# Designing a minibinder against an OTU domain-containing protein

The target is an OTU domain-containing protein from Puccinia striiformis.

Target sequence: MSMNREQSKYANVRRRMVEEMERQEIYKNTKYLAVVADEVPYNQILANLAYTASPCHMKHWIVFPWHVALMANAFQRPVIHVSNHIMTTHLPLSHGPTNKAPIFLVYLEGRYHYNPFQFSGSVYPAPPISQSWFKWRSNVARDWEAVIQLNQEEWDQRFPVIPGITLNLEDGSSKD

Starting binder sequence: SNPGELFAPEALKGAKPGPHPVIWGDEDSDDPNIWRANLFEVDEDGELDLIEENFPITLEELKEIIEEVMQ

Co-folded model of the target and the binder:
């Protein structure tokens, strides 16, 4: 009952991601896939995303953070990943700016009662952009950087970049 | 492409046990204060449970959640 409803919603998201993988040439680039998907072949990734039977076997699980970057491209908006050790903005690789608000994926690894200091601005904060986006973005996608500049400034006021230390774990495409 | 359909349970598979909010902007609104969220909980076996679905949050609540995570 609730499983069937939830599975239907998830199948829609997966279908949209599959369609984007099939549409965009970047996902067929073996150099790109070697970096972000740990050399898993394109057809295997596509089959894993298209699989809709529930419950999923582990081999059909979405490989994070590859799927977060694909989600940004498929939904044509920023996808922002925040946890106590990951703070990354993923931008569309193949699409220019839209006026769509971002999706935030927030990973709570514990409950904390904290520090009254807050973000003070009137805009959502955006952590640093993933380094892979800078390597692989299309020309039309480059304009995204200007679109979120104020949002990055909001983040930077609260979490200034520390020289020589990367707080953003952009290489989240770790080995499985 | 309805924002209320933007559930990312597949992105949460293999996530560490605990609560995981997924938050998105309301696609049908230009108001920067209108956000939506799903709250998932991942158990020790990696199974996902949807605790609350498609509830509104404000931009201030989004910022508070980010502040809590980053503590």
């Amino acid at each position: 009952m609730s499983m069937n409803r939830e599975q239907s919603k998830y199948a829609n998201v997966r279908r949209r991601m599959v369609e984007e993988m099939e549409r965009q040439e970047i996902y067929k680039n073996t150099k790109y896939l070697a970096v972000v998907a740990d050399e898993v072949p394109y057809n295997q990734i596509l089959a894993n995303l298209a699989y809709t039977a529930s419950p999923c076997h582990m081999k059909h699980w979405i490989v994070f953070p590859w799927h977060v970057a694909l989600m940004a491209n498929a939904f044509q908006r920023p996808v922002i990943h925040v946890s106590n050790h990951i703070m990354t903005t993923h931008l569309p690789l193949s699409h220019g700016p839209t006026n769509k608000a971002p999706i935030f994926l927030v990973y709570l690894e514990g409950r904390y009662h904290y520090n009254p200091f807050q973000f003070s601005g009137s805009v959502y904060p955006a952590p640093p952009i993933s380094q892979s986006w800078f390597k692989w973005r299309s020309n039309v996608a480059r304009d995204w950087e200007a679109v979120i500049q104020l949002n990055q400034e909001e983040w930077d006021q609260r979490f200034p970049v520390i020289p020589g230390i990367t707080l953003n774990l952009e290489d989240g495409s770790s080995k499985d | 492409s309805n924002p209320g359909e933007l559930f990312a349970p597949e992105a949460l598979k293999g996530a560490k046990p605990g609560p995981h909010p997924v938050i998105w902007g309301d696609e049908d609104s230009d108001d920067p204060n209108i956000w939506r969220a799903n709250l998932f909980e991942v158990d020790e076996d990696g199974e996902l449970d949807l605790i609350e679905e498609n509830f509104p949050i404000t931009l201030e609540e989004l910022k508070e959640i980010i502040e809590e995570v980053m503590q």

All structures and binding outcomes described here are computed predictions, not measurements.

## The second helix and the paired strand

The first candidate mutates the binder with I23→L, E68→D and V69→I, and comes out far behind in the prediction. In the starting design, I23 makes a backbone hydrogen bond with target F104, V69 rests against target V82, S83, V106 and L108, and E68 only grazes the target. The candidate cannot be placed reliably, so contacts cannot explain the loss. The starting design remains the incumbent, the best so far.

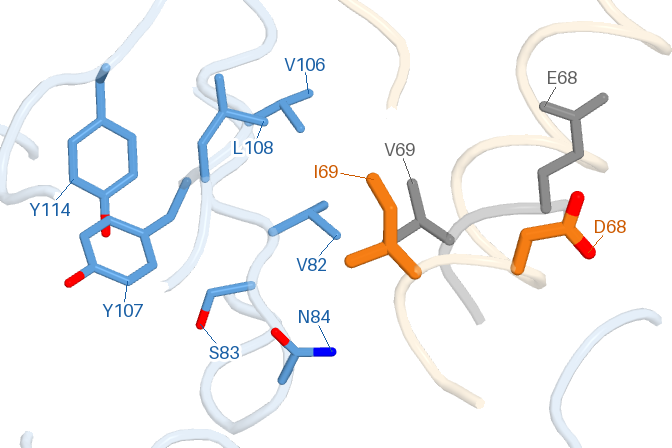
V69→I and E68→D near target V82, S83, V106, L108 and Y114, with old side chains gray, new ones orange and target residues blue. The close-ups each come from a single predicted structure, whose polar contacts are dashed; only those that persist from model to model count as bonds in the text.

With P21→N, E67→R and E68→D, predicted affinity is lower. N21 keeps the backbone bond to target V106 but loses proline's packing against V106 and L108. R67 touches target F159 and gives up the salt bridge to target R158, whose charge it now shares. Either loss could matter, while D68 stays peripheral.

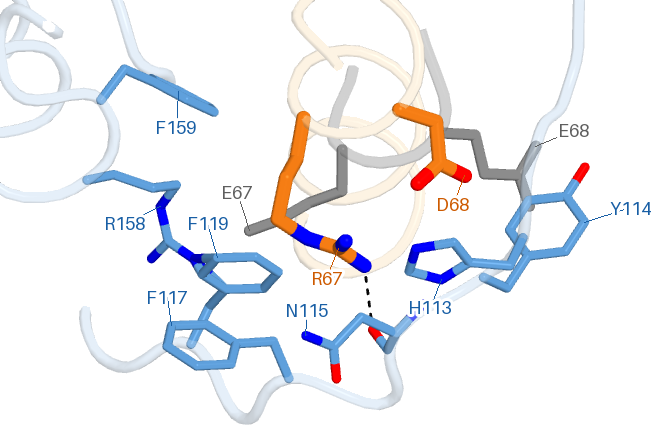
E67→R and E68→D beside target Y114, F119, R158 and F159.

Together, E27→D, L50→F and V69→T are predicted to be harmless, though no gain, and the incumbent stays. D27 preserves the salt bridge with target R77, and F50 newly reaches target E6. T69, similar in shape to valine, still meets target V82, S83 and V106, but not L108.

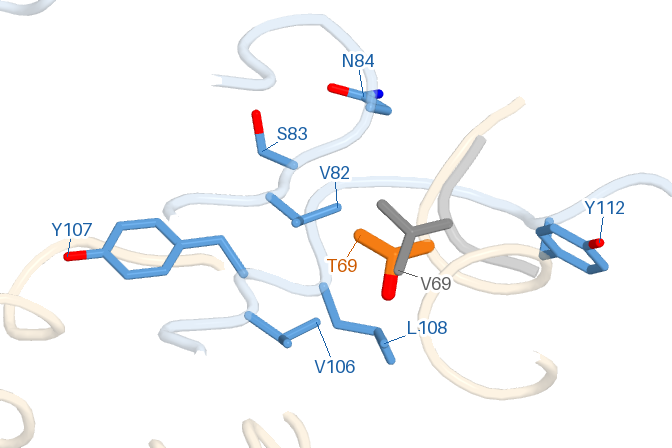
V69→T among target V82, S83, V106 and L108.

The combination of P9→F, I23→Y and E67→H is predicted to impair binding. F9 lies on target Y10 as proline does, and Y23 adds packing on target V106. H67 meets target F117 and F159 but forfeits the R158 salt bridge, again suggesting a preference for an acid here.

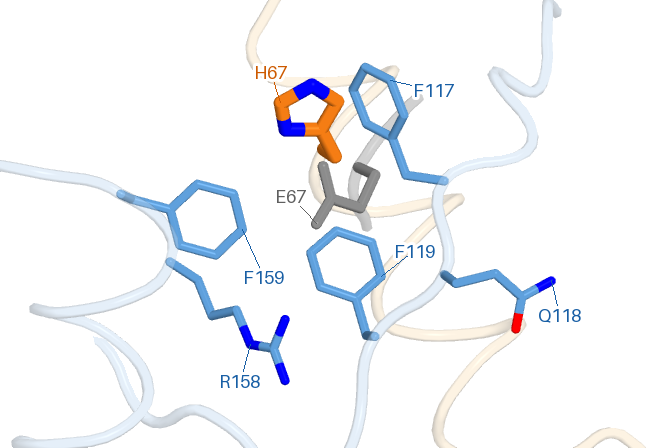
E67→H near target F117, F119, R158 and F159.

## The first helix and neighbouring contacts

A candidate carrying P3→I, F7→L and K16→P comes out ahead in the prediction and becomes the incumbent. Position 3, previously without steady contact, now reaches target F75, R77 and I103. Whereas F7 only brushes target V13, L7 settles among V13, M71, F75 and I103, so the flexible leucine may fit this hydrophobic patch better than a rigid ring. P16 trades a salt bridge with target E109 for packing against Y107 and E109.

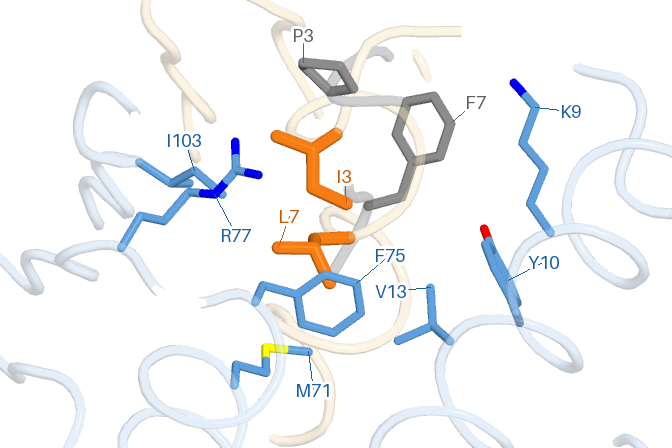
F7→L and P3→I with target V13, M71, F75, R77 and I103.

Adding P21→L, G25→P and E67→D is predicted to improve binding, and all three are carried forward. L21 retains the backbone bond to target V106 and the packing on L108, while P25 rests on target A101, which glycine hardly reaches. In the previous incumbent, E67 engages target N115, Q118 and F119; the shorter D67 instead restores the salt bridge with R158. The individual contributions cannot be separated.

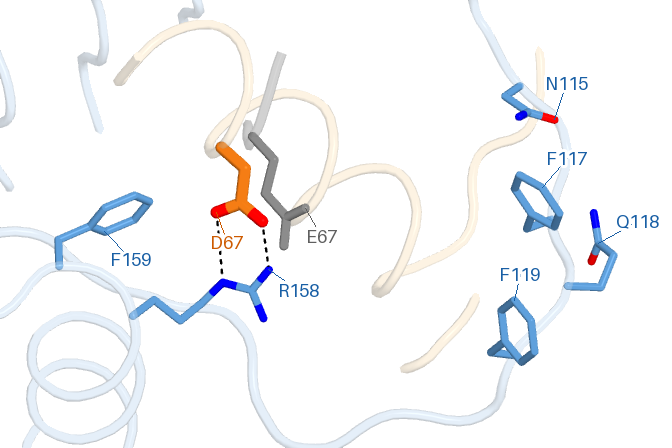
E67→D beside target N115, Q118, F119 and R158.

Predicted affinity falls with A11→K, N33→F and L39→Q. Binder A11 sits against target M71 and L105, but K11 lies on target Y10 and V13, and binder L7 loses much of its packing. A charge probably suits this hydrophobic site poorly. F33 gains contact with target S122, and Q39 loses a marginal one with L108.

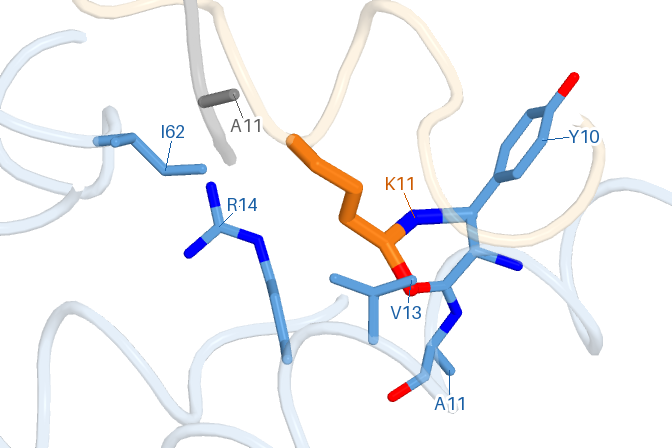
A11→K near target Y10, V13 and R14, with the old binder laid onto the new pose.

The mutations E5→K, K13→R and P25→S leave the prediction about level, and the incumbent stands. R13 exchanges lysine's hydrogen bond with target H67 for one to the backbone of N48, and touches L49. K5 makes no steady contact, and S25 loosens the hold on target A101. These positions appear tolerant, unless the effects cancel.

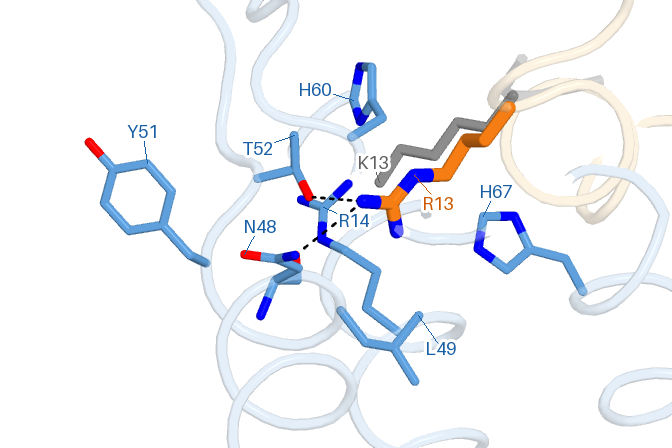
K13→R near target N48, L49 and H67.

Introducing L6→A, A11→L and P56→V is predicted to be helpful, giving a new incumbent. L11 lacks alanine's backbone bond to target H67 but extends the packing from M71 and L105 to V68, and binder L12 now meets target L105 too. Fuller hydrophobic burial is the likeliest explanation, since A6 loses its packing on target K9 and position 56 stays clear of the target.

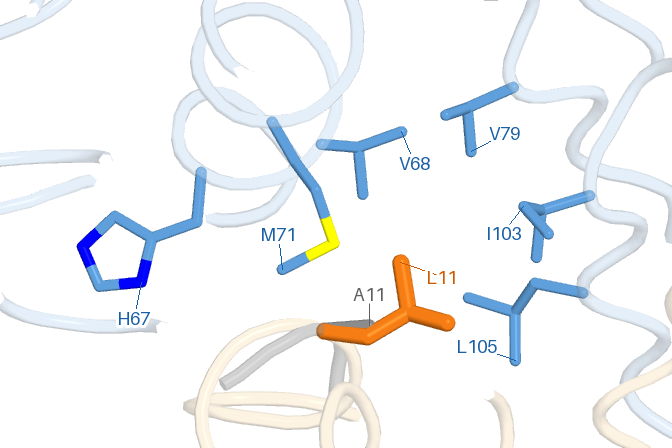
A11→L among target H67, V68, M71 and L105.

## The loop, the strand and the flanking helices

Predicted affinity is much lower with A15→G, P16→L and L21→F. Binder A15 and P16 both lean on target F64, and neither replacement does, although L16 keeps target Y107. F21 makes the same contacts as leucine. Losing alanine's methyl group and proline's ring may both uncover F64 and loosen the binder's loop.

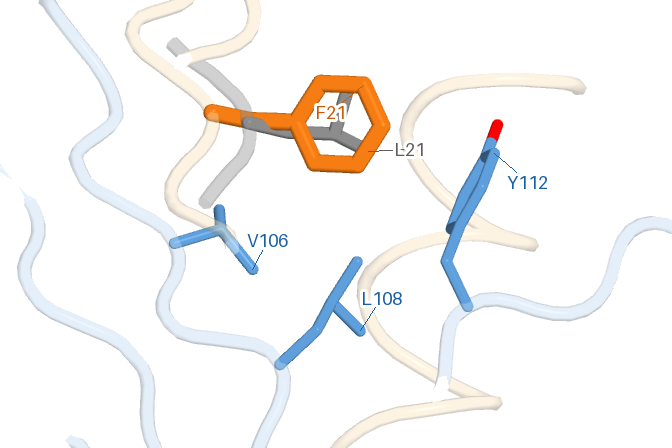
L21→F beside target V106, L108 and Y112.

The candidate with L11→V, L12→I and K63→L also falls far behind in the prediction. The shorter V11 keeps target M71 but not V68 or L105, and I12 loses L105 as well. L63 packs against target F119, P125 and R158, but cannot reproduce lysine's salt bridge to E154 or its hydrogen bond to the V123 backbone. Both binder helices thus give up contacts.

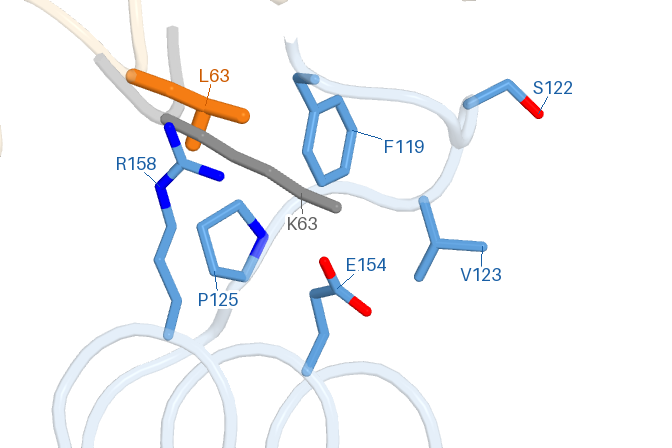
K63→L near target F119, V123, P125, E154 and R158.

Combining S1→G, E41→N and I57→T is predicted to be harmful. Of the original residues, only S1 even skims the target, at K9, and no replacement makes steady contact. Binder L21 and W35 lose their packing on target L108 and Y124, respectively, but the contacts do not show why.

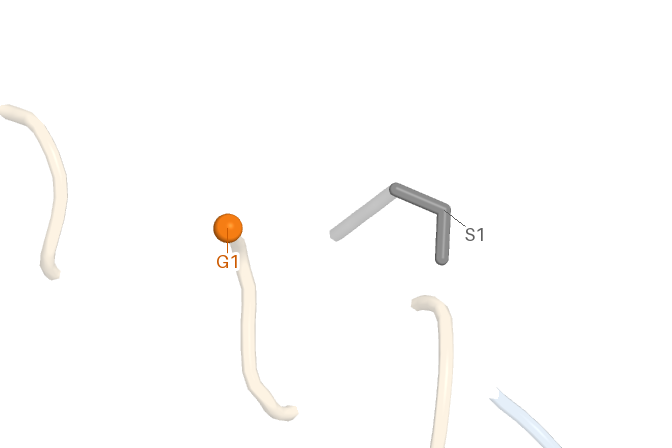
S1→G, with the old binder laid onto the new pose and no target residue close enough to be drawn.

With P16→K, P19→L and H20→F, the candidate trails the incumbent in the prediction. K16 and F20 both touch target Y107, but lose target F64 and L105, respectively, and binder A15 also leaves F64. L19 keeps its backbone bond to target L108 and adds packing on R111. The result again suggests that covering F64 is useful.

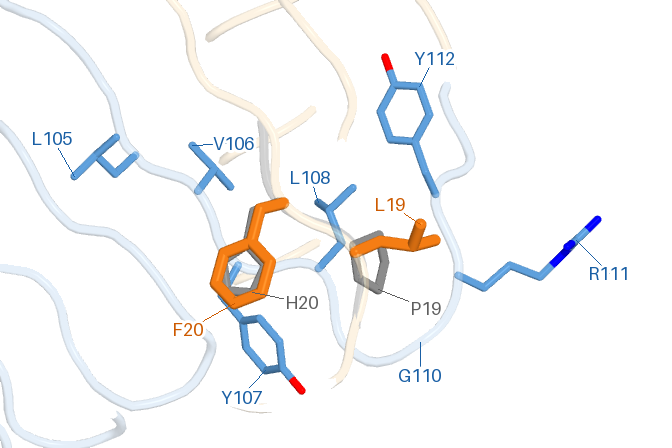
P19→L and H20→F along target L105, Y107, L108 and R111.

## The strand and its surroundings

The set S1→D, L21→D and I23→Y is predicted to impair binding severely. Backbone pairing with target V106 and F104 survives, and Y23 adds packing on V106, but D21 no longer covers target L108. Placing a carboxylate beside these nonpolar residues is probably costly. D1 has no steady contact.

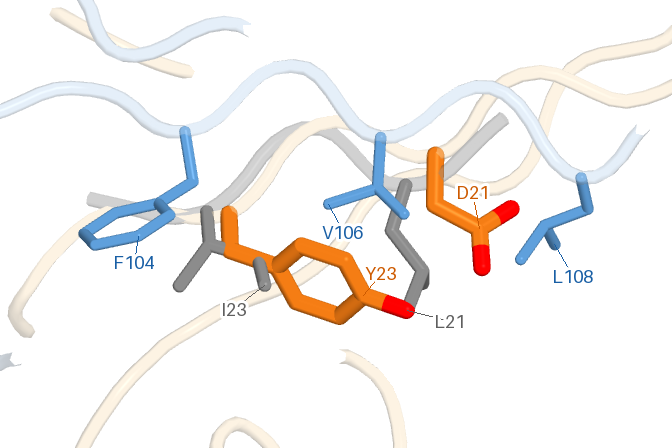
I23→Y and L21→D against target F104, V106 and L108.

Predicted affinity drops with A15→P, L21→E and E47→Q. E21 keeps leucine's contacts with target V106 and L108, though it brings a charge to them. P15 touches target V63 instead of F64, and Q47 grazes target P55. The pose shifts and binder L11 loses target V68, so the cause is hard to localize.

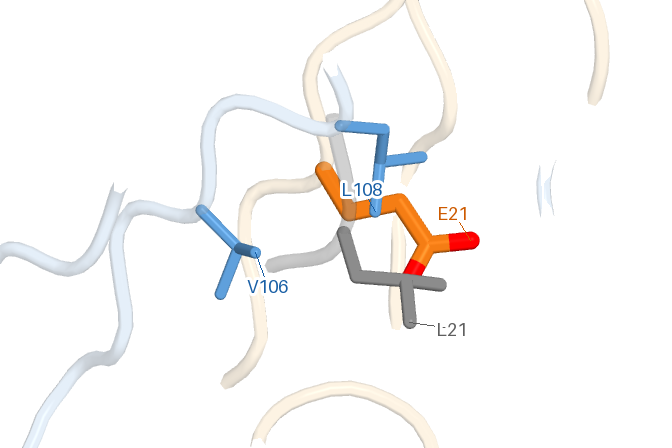
L21→E beside target V106 and L108.

A candidate bearing L7→F, I57→L and I66→P comes out far behind in the prediction. F7 touches the same target residues as leucine, and position 57 still touches none. P66, however, loses isoleucine's packing on target F104, W155 and F159, the pose shifts, and binder D67 parts from target R158. Proline lacks the amide hydrogen a helix needs, making it the likeliest cause.

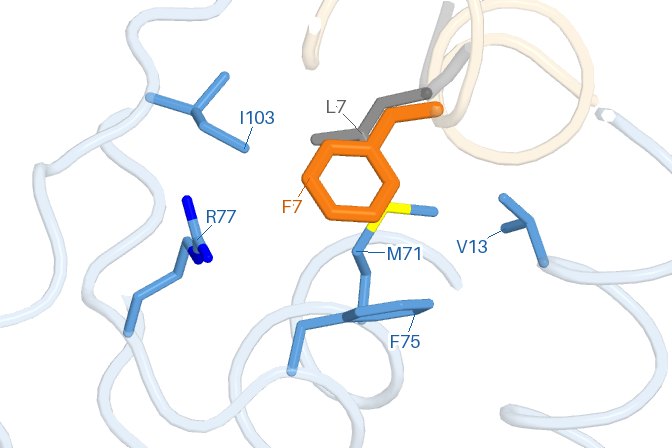
L7→F among target V13, M71, F75 and I103.

The mutations E5→M, I23→Y and I57→V are predicted to be harmful. M5 loses the salt bridge to target K9, and V57 stays off the interface. Y23 again reaches target V106, while binder V69 loses that residue and binder W35 loses target P102. The large ring may crowd its neighbours, though it is never tested alone.

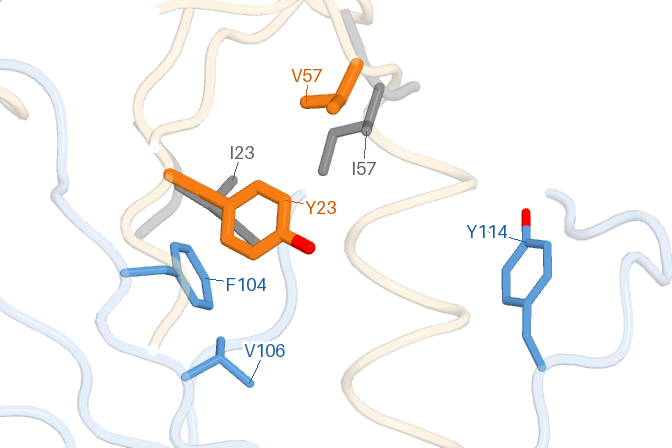
I23→Y and I57→V, with target F104, V106 and Y114.

## What the target asks of a binder

The best design is the incumbent established by L6→A, A11→L and P56→V, which also carries P3→I, F7→L, K16→P, P21→L, G25→P and E67→D. It comes out far ahead of the start in the prediction, with a confidently modelled interface.

Final binder sequence: SNIGEALAPELLKGAPPGPHLVIWPDEDSDDPNIWRANLFEVDEDGELDLIEENFVITLEELKEIIDEVMQ

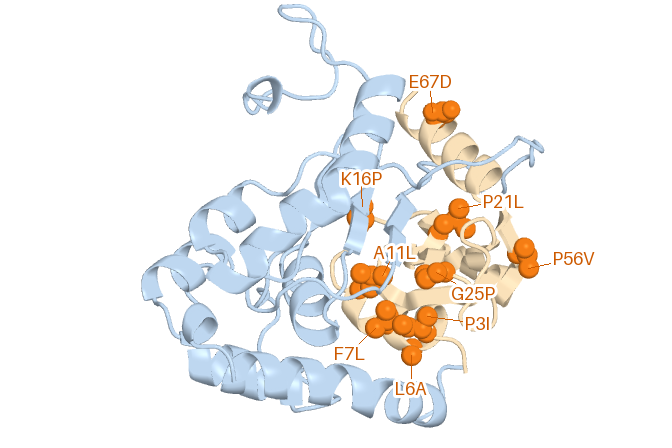
The final complex, with the target pale blue, the binder pale orange and side chains that differ from the start as orange spheres.

The predictions favor a binder strand whose positions 19, 21 and 23 pair with the backbone of target L108, V106 and F104, with leucine at 21 and isoleucine at 23. In the first helix they favor leucines at 7, 11 and 12, covering target V13, V68, M71, F75, I103 and L105. In the following loop, compact A15 and P16 lie on target F64.

The second helix supplies hydrophobic L59, L62, I66, V69 and M70, which with binder W35 cover a surface including target V82, F104, V106, Y124, W155 and F159. Beside them, the predictions favor complementary charges: lysine at 63 for target E154 and aspartate at 67 for target R158.

Because mutations always come in groups, the warnings are inferences. The predictions disfavor lysine or valine at 11, polar or aromatic residues at 21, tyrosine at 23, proline at 66, loss of the acid at 67, and loop changes that uncover target F64.